A minibinder against an exposed phenylalanine and a neighboring helix of integration host factor

A phenylalanine in a surface loop is the most distinctive residue of this site on integration host factor from Eggerthellaceae. Its aromatic ring lies among acidic side chains, near a helix that mixes charged, polar and small hydrophobic residues. The binder is a 94-residue miniprotein. All structures here are computed, and the effect of each substitution is inferred from how favorably the predicted interface is rated, not from measurement.

Target sequence: MSARKARAALKVRIKIGEVFVADAMAHPDAQDMRVKQFIMAFPGFGCARAEAVMRAAKIAETRRVRSLGTRQRSRLVEILAQG

Starting binder sequence: SKNTESLSTKNLKLSFDAKTKEVTIKFKDKTITMSKSEFEKIVREARKKGDILGKALYMAYQLIGILEVAGGGPLSELTKKQAEELEELLEKVQ

Structure prediction before any mutation:
């Protein structure tokens, strides 16, 4: 059960600004998250905005953070850092 | 070198060494080098004040993160514009 609990804890830390964007992307507990759920952990990124980000970065709905290429990762960090 | 990623404007250069995990910030004639973890601690403390220096240091940390993730790959025009914005903020701190 600890993996699901650890991901939930990370999402909270991201939401309150305790974990910076680039560090969240590299965090071990983020790697198995769906990319959409990862994006939605950040303040200001609801479902609609997360879907728009995924389309702009050409990321399929089912992708997990661990499967992103370096260009996709850097693109996400750029977008998420804008707030 | 393959291990060092950098981002430059007219008066600002940010570098990240993936091997040593060191950050270098050069602004005009001043240069600071430290580990990424030491820089993170400085950023967290500086942000508590809510002033322009804290904002600038946070922006620098985010750009370093983009350099790290890009791993030597191309940087977008957005990232280049953010570096220019950081340079403008640093001018105001002086």
């Amino acid at each position: 059960m600890s993996a699901r609990k650890a991901r939930a804890a990370l999402k909270v830390r991201i939401k309150i600004g305790e974990v910076f964007v680039a560090d969240a992307m590299a965090h071990p507990d983020a790697q198995d998250m769906r990319v959409k759920q990862f994006i939605m952990a950040f303040p200001g990124f609801g479902c609609a905005r997360a879907e728009a980000v995924m389309r702009a970065a050409k990321i399929a709905e089912t992708r997990r953070v661990r499967s992103l290429g370096t260009r996709q990762r850097s693109r996400l960090v750029e977008i998420l850092a804008q707030g | 070198s393959k291990n060092t990623e950098s981002l430059s404007t007219k008066n600002l250069k940010l570098s990240f060494d993936a091997k040593t995990k060191e950050v270098t910030i050069k602004f005009k004639d001043k240069t600071i080098t430290m580990s990424k973890s030491e820089f993170e601690k400085i950023v967290r403390e500086a942000r508590k004040k809510g002033d322009i220096l804290g904002k600038a240091l946070y922006m620098a940390y985010q750009l370093i993160g983009i350099l790290e993730v890009a791993g030597g790959g191309p940087l977008s025009e957005l990232t280049k514009k953010q570096a220019e914005e950081l340079e403008e903020l640093l001018e105001k701190v002086q």

In the starting model, the binder's Val43, Arg44, Tyr58 and Tyr61 surround target Phe20, while its Lys36 and Tyr61 make polar contacts with target Asp23. The binder's second helix lies against the target helix spanning Thr70 to Gln82, and binder Ser76 and Thr79 hydrogen-bond to target Glu78. Each step alters the best design so far, the incumbent, and is judged against it.

The first step, I66V, leaves predicted affinity about the same. Ile66, in the binder's second helix, rests against target Val77 and Glu78, and valine reaches both despite being one carbon shorter. That extra carbon appears to add little. The incumbent keeps isoleucine.

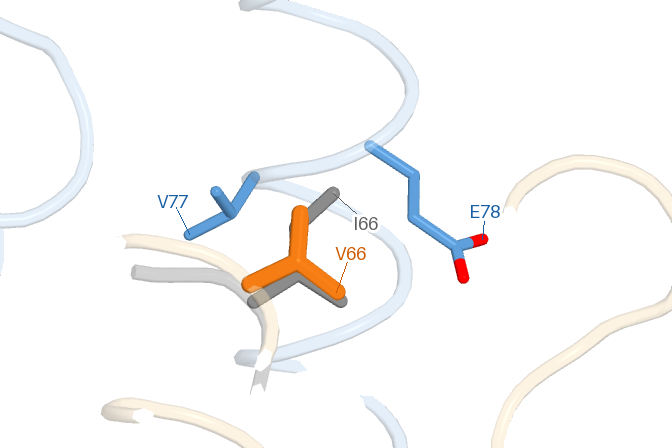
I66V beside target Val77 and Glu78, with the old side chain in gray, the new one in orange and target residues in blue. Throughout, dashed lines are the polar contacts of just the one model drawn; only those that persist from model to model count as bonds in the text.

E40V is predicted to weaken binding and is set aside. Glu40, in the binder's first helix, sits near target Asp23, so removing its negative charge might be expected to relieve repulsion. Yet the valine variant cannot be placed on the target with confidence, and the contacts do not explain why.

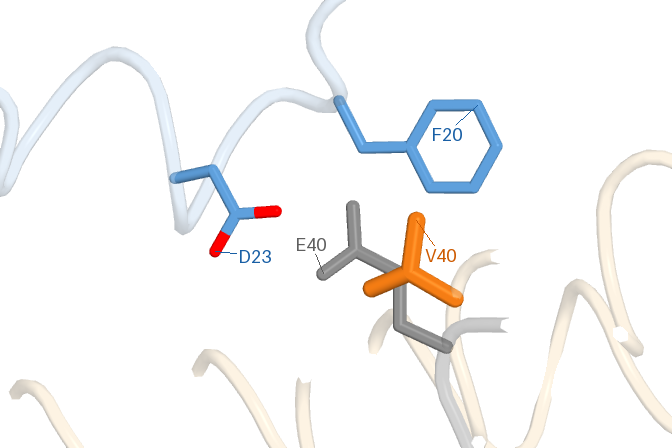
E40V with target Phe20 and Asp23.

With A70G, predicted binding is essentially unchanged. Ala70, in the binder's second helix, only grazes target Thr70 and Ser74, as does glycine. The methyl group seems to contribute little, and the incumbent stands.

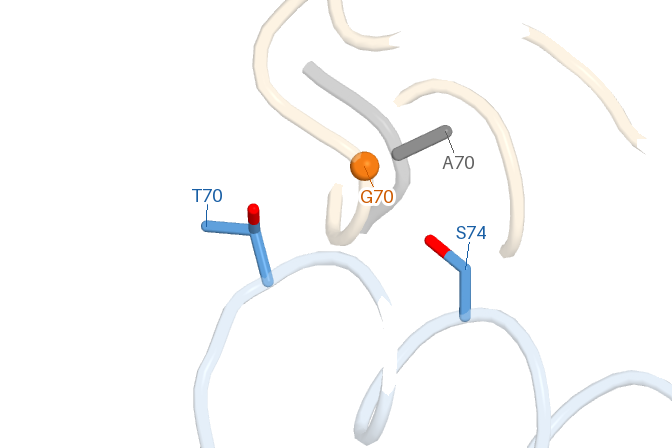
A70G with target Thr70 and Ser74.

Predicted affinity decreases with R44E. Arg44, in the binder's first helix, hydrogen-bonds to the backbone of target Glu18 and lies against Glu18 and Phe20. The variant has no reliable modelled position, but glutamate cannot donate that hydrogen bond and would plausibly be repelled by Glu18. Arginine stays.

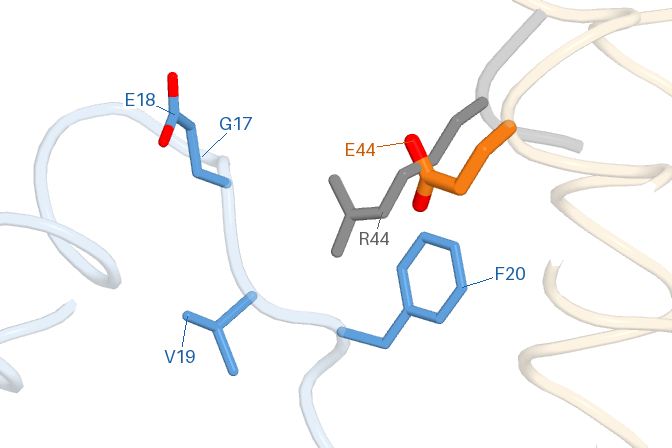
R44E with target residues Gly17 through Phe20.

A70L makes no appreciable difference to predicted binding and is not adopted. Leucine settles against target Ser74, which the binder's alanine scarcely reaches, but a small polar residue probably offers it little hydrophobic surface to bury. Taken with the glycine result, this suggests a position tolerant of size.

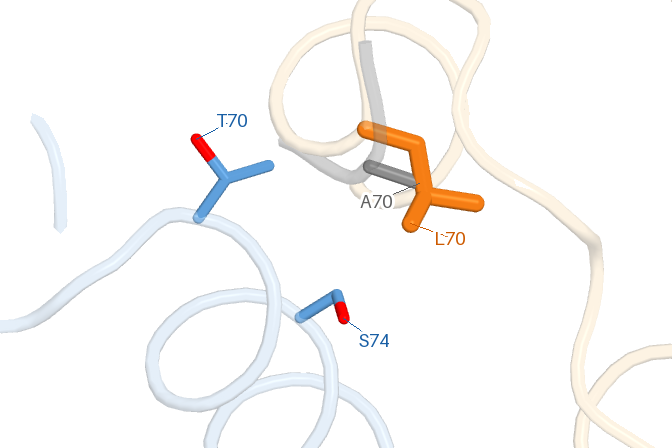
A70L with target Thr70 and Ser74.

The paired substitution V69I/A70T is predicted to strengthen binding and becomes the incumbent. Val69, in the binder's second helix, contacts target Arg73 and Ser74; isoleucine keeps both and extends to target Thr70. The binder's new Thr70, like the alanine before it, only brushes the surface. The longer reach at position 69 is a possible explanation, but neither substitution is tested alone.

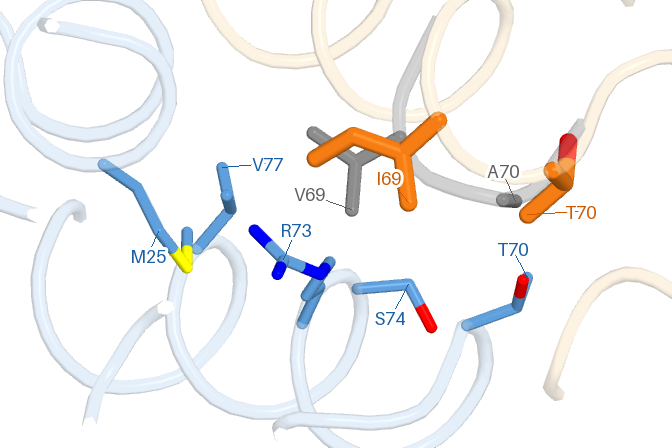
V69I/A70T with target Met25, Thr70, Arg73, Ser74 and Val77.

S76F brings a large predicted loss. Ser76, in the loop between the binder's second and third helices, hydrogen-bonds to target Glu78. Phenylalanine has no hydroxyl to offer and is far bulkier, so lost bonding and crowding are both possible causes, though the variant's placement is too uncertain to tell. Serine is retained.

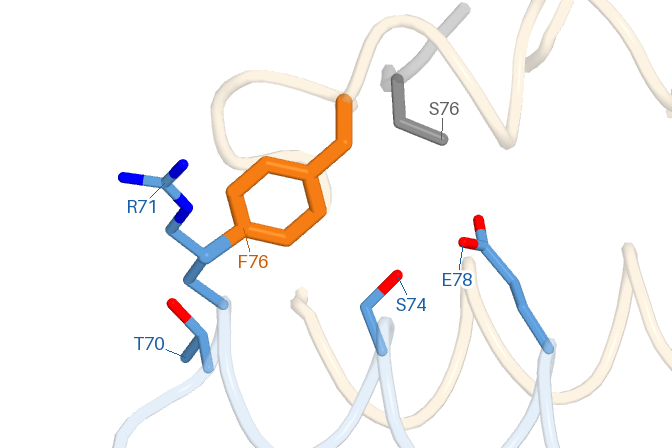
S76F with target Thr70, Arg71, Ser74 and Glu78.

R44I gives a predicted gain and is carried forward. In the incumbent, the binder's Arg44 contacts target Glu18 and bonds to its backbone, but no longer lies against Phe20. Isoleucine gives up the hydrogen bond and packs against both residues. Covering the aromatic ring with a compact hydrocarbon side chain seems to be worth more than the polar contact, even though binder Glu68 now comes near the similarly charged target Asp23.

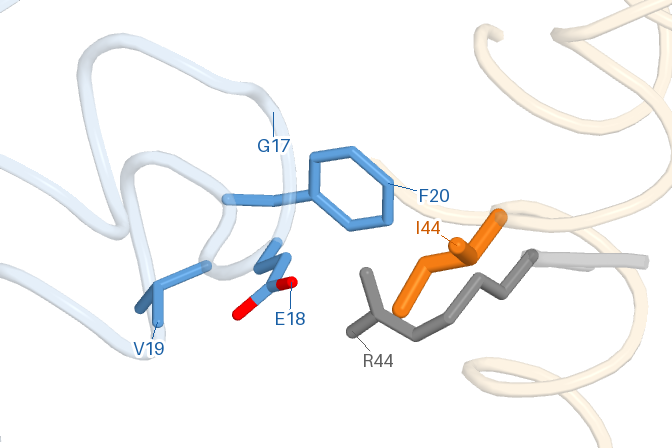
R44I with target residues Gly17 through Phe20.

Y61L is predicted to weaken binding sharply. Tyr61, in the binder's second helix, lies against target Phe20 and Asp23 and hydrogen-bonds to the latter. Leucine keeps only the Phe20 contact. Binder Ile44 also loses touch with target Glu18, and binder Arg47 with Phe20. Tyrosine, which stays, appears suited to this spot because its ring and hydroxyl serve a nonpolar and a charged neighbor at once.

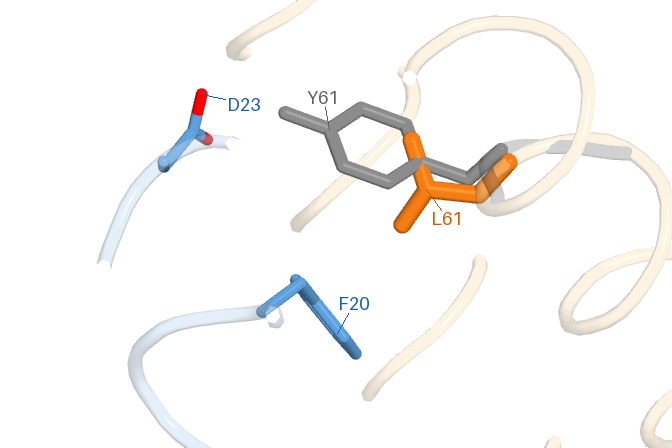
Y61L with target Phe20 and Asp23.

Predicted affinity increases with Q82I, which joins the incumbent. Gln82, in the binder's third helix, hydrogen-bonds to the backbone of target Glu78, whereas isoleucine packs against that residue. As at position 44, a hydrogen bond is traded for nonpolar contact. A glutamate has a hydrocarbon stem as well as a charged tip, which may explain why isoleucine suits it.

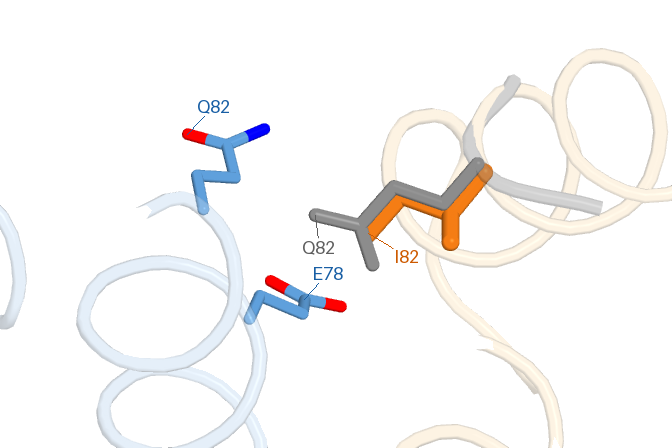
Q82I with target Glu78 and Gln82.

N11D is predicted to strengthen binding and is kept. Neither asparagine nor aspartate at this binder loop position makes lasting contact with the target. Elsewhere, binder Tyr58 gains a hydrogen bond to the backbone of target Leu80. The effect is presumably indirect, and the contacts do not show how it arises.

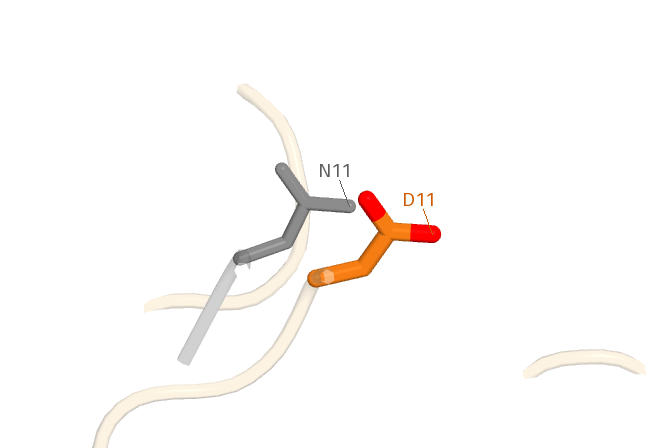
N11D, with no target residue close enough to be drawn.

The combination E5Y/E45K/L78V yields a predicted gain and replaces the incumbent. Position 5, in the binder's first strand, and position 45, in its first helix, have no persistent target contact before or after. In the third helix, binder Leu78 by now rests against target Glu78, and the smaller valine does likewise. The binder becomes less negative overall, which could suit the acidic residues of the site, but the contacts give no clear explanation and no single substitution can be credited.

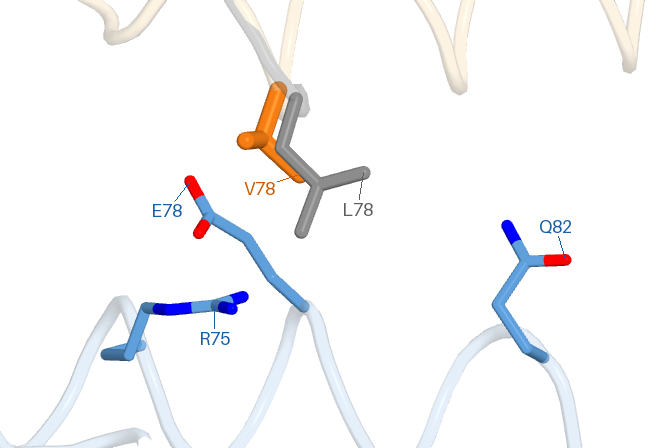
L78V with target Arg75, Glu78 and Gln82.

E85K is about neutral for predicted affinity. Glu85, in the binder's third helix, hydrogen-bonds to target Gln82, while lysine finds no stable partner. The bond thus appears dispensable, as those exposed to water often are. The incumbent retains glutamate.

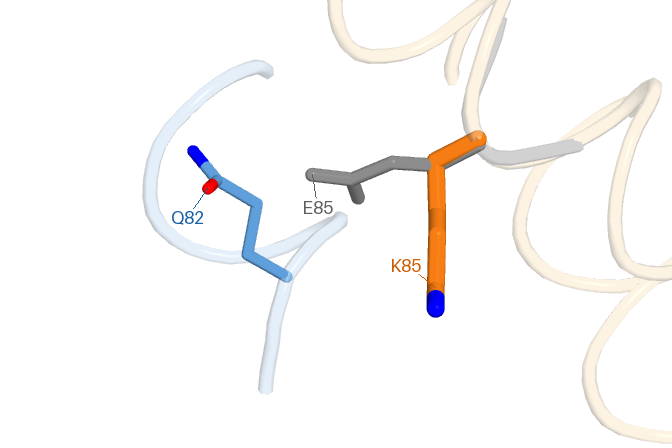
E85K with target Gln82.

With V43I, predicted affinity decreases steeply. Val43, in the binder's first helix, packs against target Phe20. Isoleucine does too, but the hydrogen bond from binder Tyr58 to the backbone of target Leu80 disappears. The space beside the ring may be so snug that one added carbon shifts the surrounding fit. Valine remains.

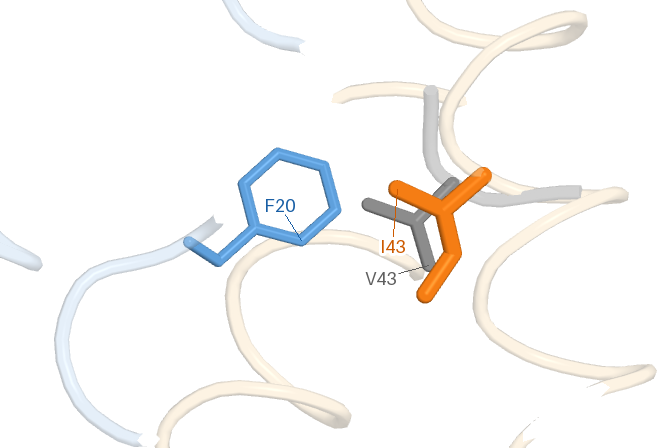
V43I with target Phe20.

E40Y/I66R/I69W produces a large predicted loss and is discarded. In the incumbent, binder Glu40 is near target Asp23, Ile66 lies on target Val77 and Glu78, and Ile69 on target Arg73 and Ser74. The variant has no dependable docked arrangement. Arginine and tryptophan may be too large for the space between the helices, but position 40 has already proved sensitive to a different substitution, and the effects cannot be separated.

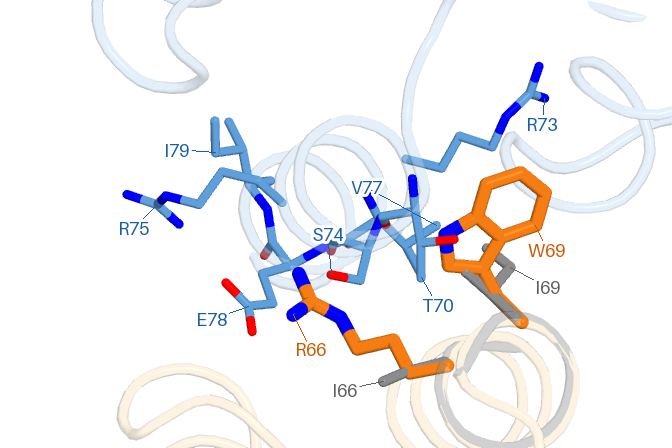
I66R and I69W, with the variant laid onto the earlier design's pose, beside target Thr70 and Arg73 through Ile79.

The reversion I44R is predicted to weaken binding, so isoleucine stays. Arginine recovers its hydrogen bond to the backbone of target Glu18 but gives up Phe20. Binder Ile69 gains contact with target Thr70, and binder Glu68 moves away from target Asp23, but the Tyr58 bond to target Leu80 and the Ile66 contact with target Glu78 are lost. The preference for isoleucine holds in this later background, again suggesting that covering Phe20 matters more than the backbone bond.

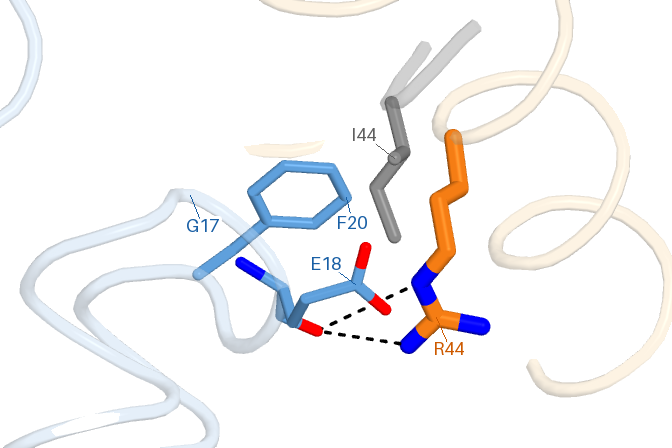
I44R with target Gly17, Glu18 and Phe20.

K36E/S76N/V78A is predicted to weaken binding greatly and is not kept. In the incumbent, Lys36 of the binder's first helix forms a salt bridge with target Asp23, while binder Ser76 bonds to target Glu78 and Val78 packs against it. The variant's position on the target is unresolved. Glutamate would turn the attraction to Asp23 into repulsion, asparagine would alter the hydrogen-bond geometry, and alanine would offer less packing surface. Any or all could contribute.

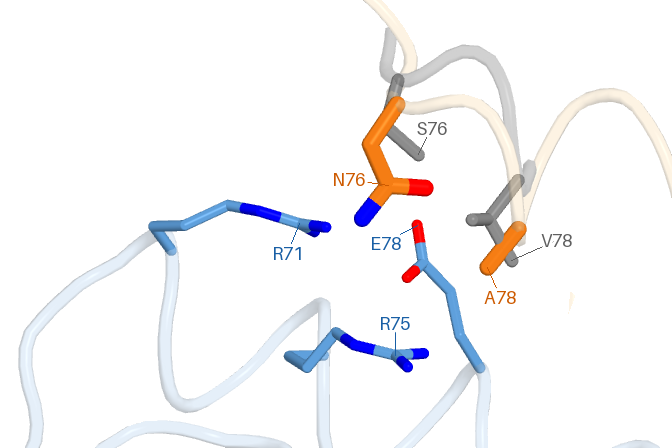
S76N and V78A, with the variant laid onto the earlier design's pose, beside target Arg71, Arg75 and Glu78.

The best design overall carries E5Y/N11D/R44I/E45K/V69I/A70T/L78V/Q82I. Its interface is modelled with confidence, and its predicted binding is far stronger than that of the starting design.

Final binder sequence: SKNTYSLSTKDLKLSFDAKTKEVTIKFKDKTITMSKSEFEKIVIKARKKGDILGKALYMAYQLIGILEITGGGPLSEVTKKIAEELEELLEKVQ

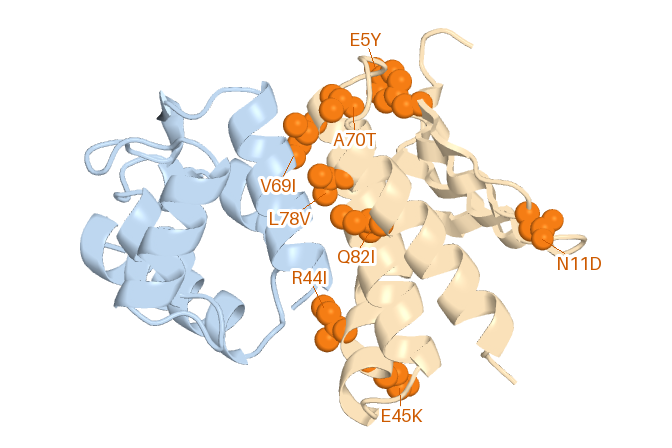
The final complex, with the target in pale blue, the binder in pale orange and the side chains that differ from the start as orange spheres.

The predictions favor a close-fitting, largely nonpolar enclosure for target Phe20, formed by binder Val43, Ile44, Arg47, Tyr58 and Tyr61. Position 43 prefers valine to isoleucine, and position 44 prefers isoleucine to arginine or glutamate. Position 61 is best served by tyrosine, which also bonds to target Asp23. Lys36 supplies a complementary charge to that aspartate, although its role is not tested alone.

Along the target helix, the predictions favor branched hydrophobic side chains of modest size: isoleucine or valine at binder position 66, and isoleucine at 69 as part of a favorable pair. Target Glu78 is met by hydroxyl groups from binder Ser76 and Thr79 and by nonpolar packing from Val78 and Ile82. Binder positions 70 and 85 appear permissive, and Asp11 is favored without touching the target.

The predictions argue against added bulk at binder positions 43 and 76, loss of the tyrosine at 61, and an acidic residue at 44. Large side chains at 66 and 69 and a charge reversal at 36 are also suspect, though seen only in combinations. Glu40 is best left in place despite its nearness to target Asp23, since neither variant that replaces it is predicted to bind as well.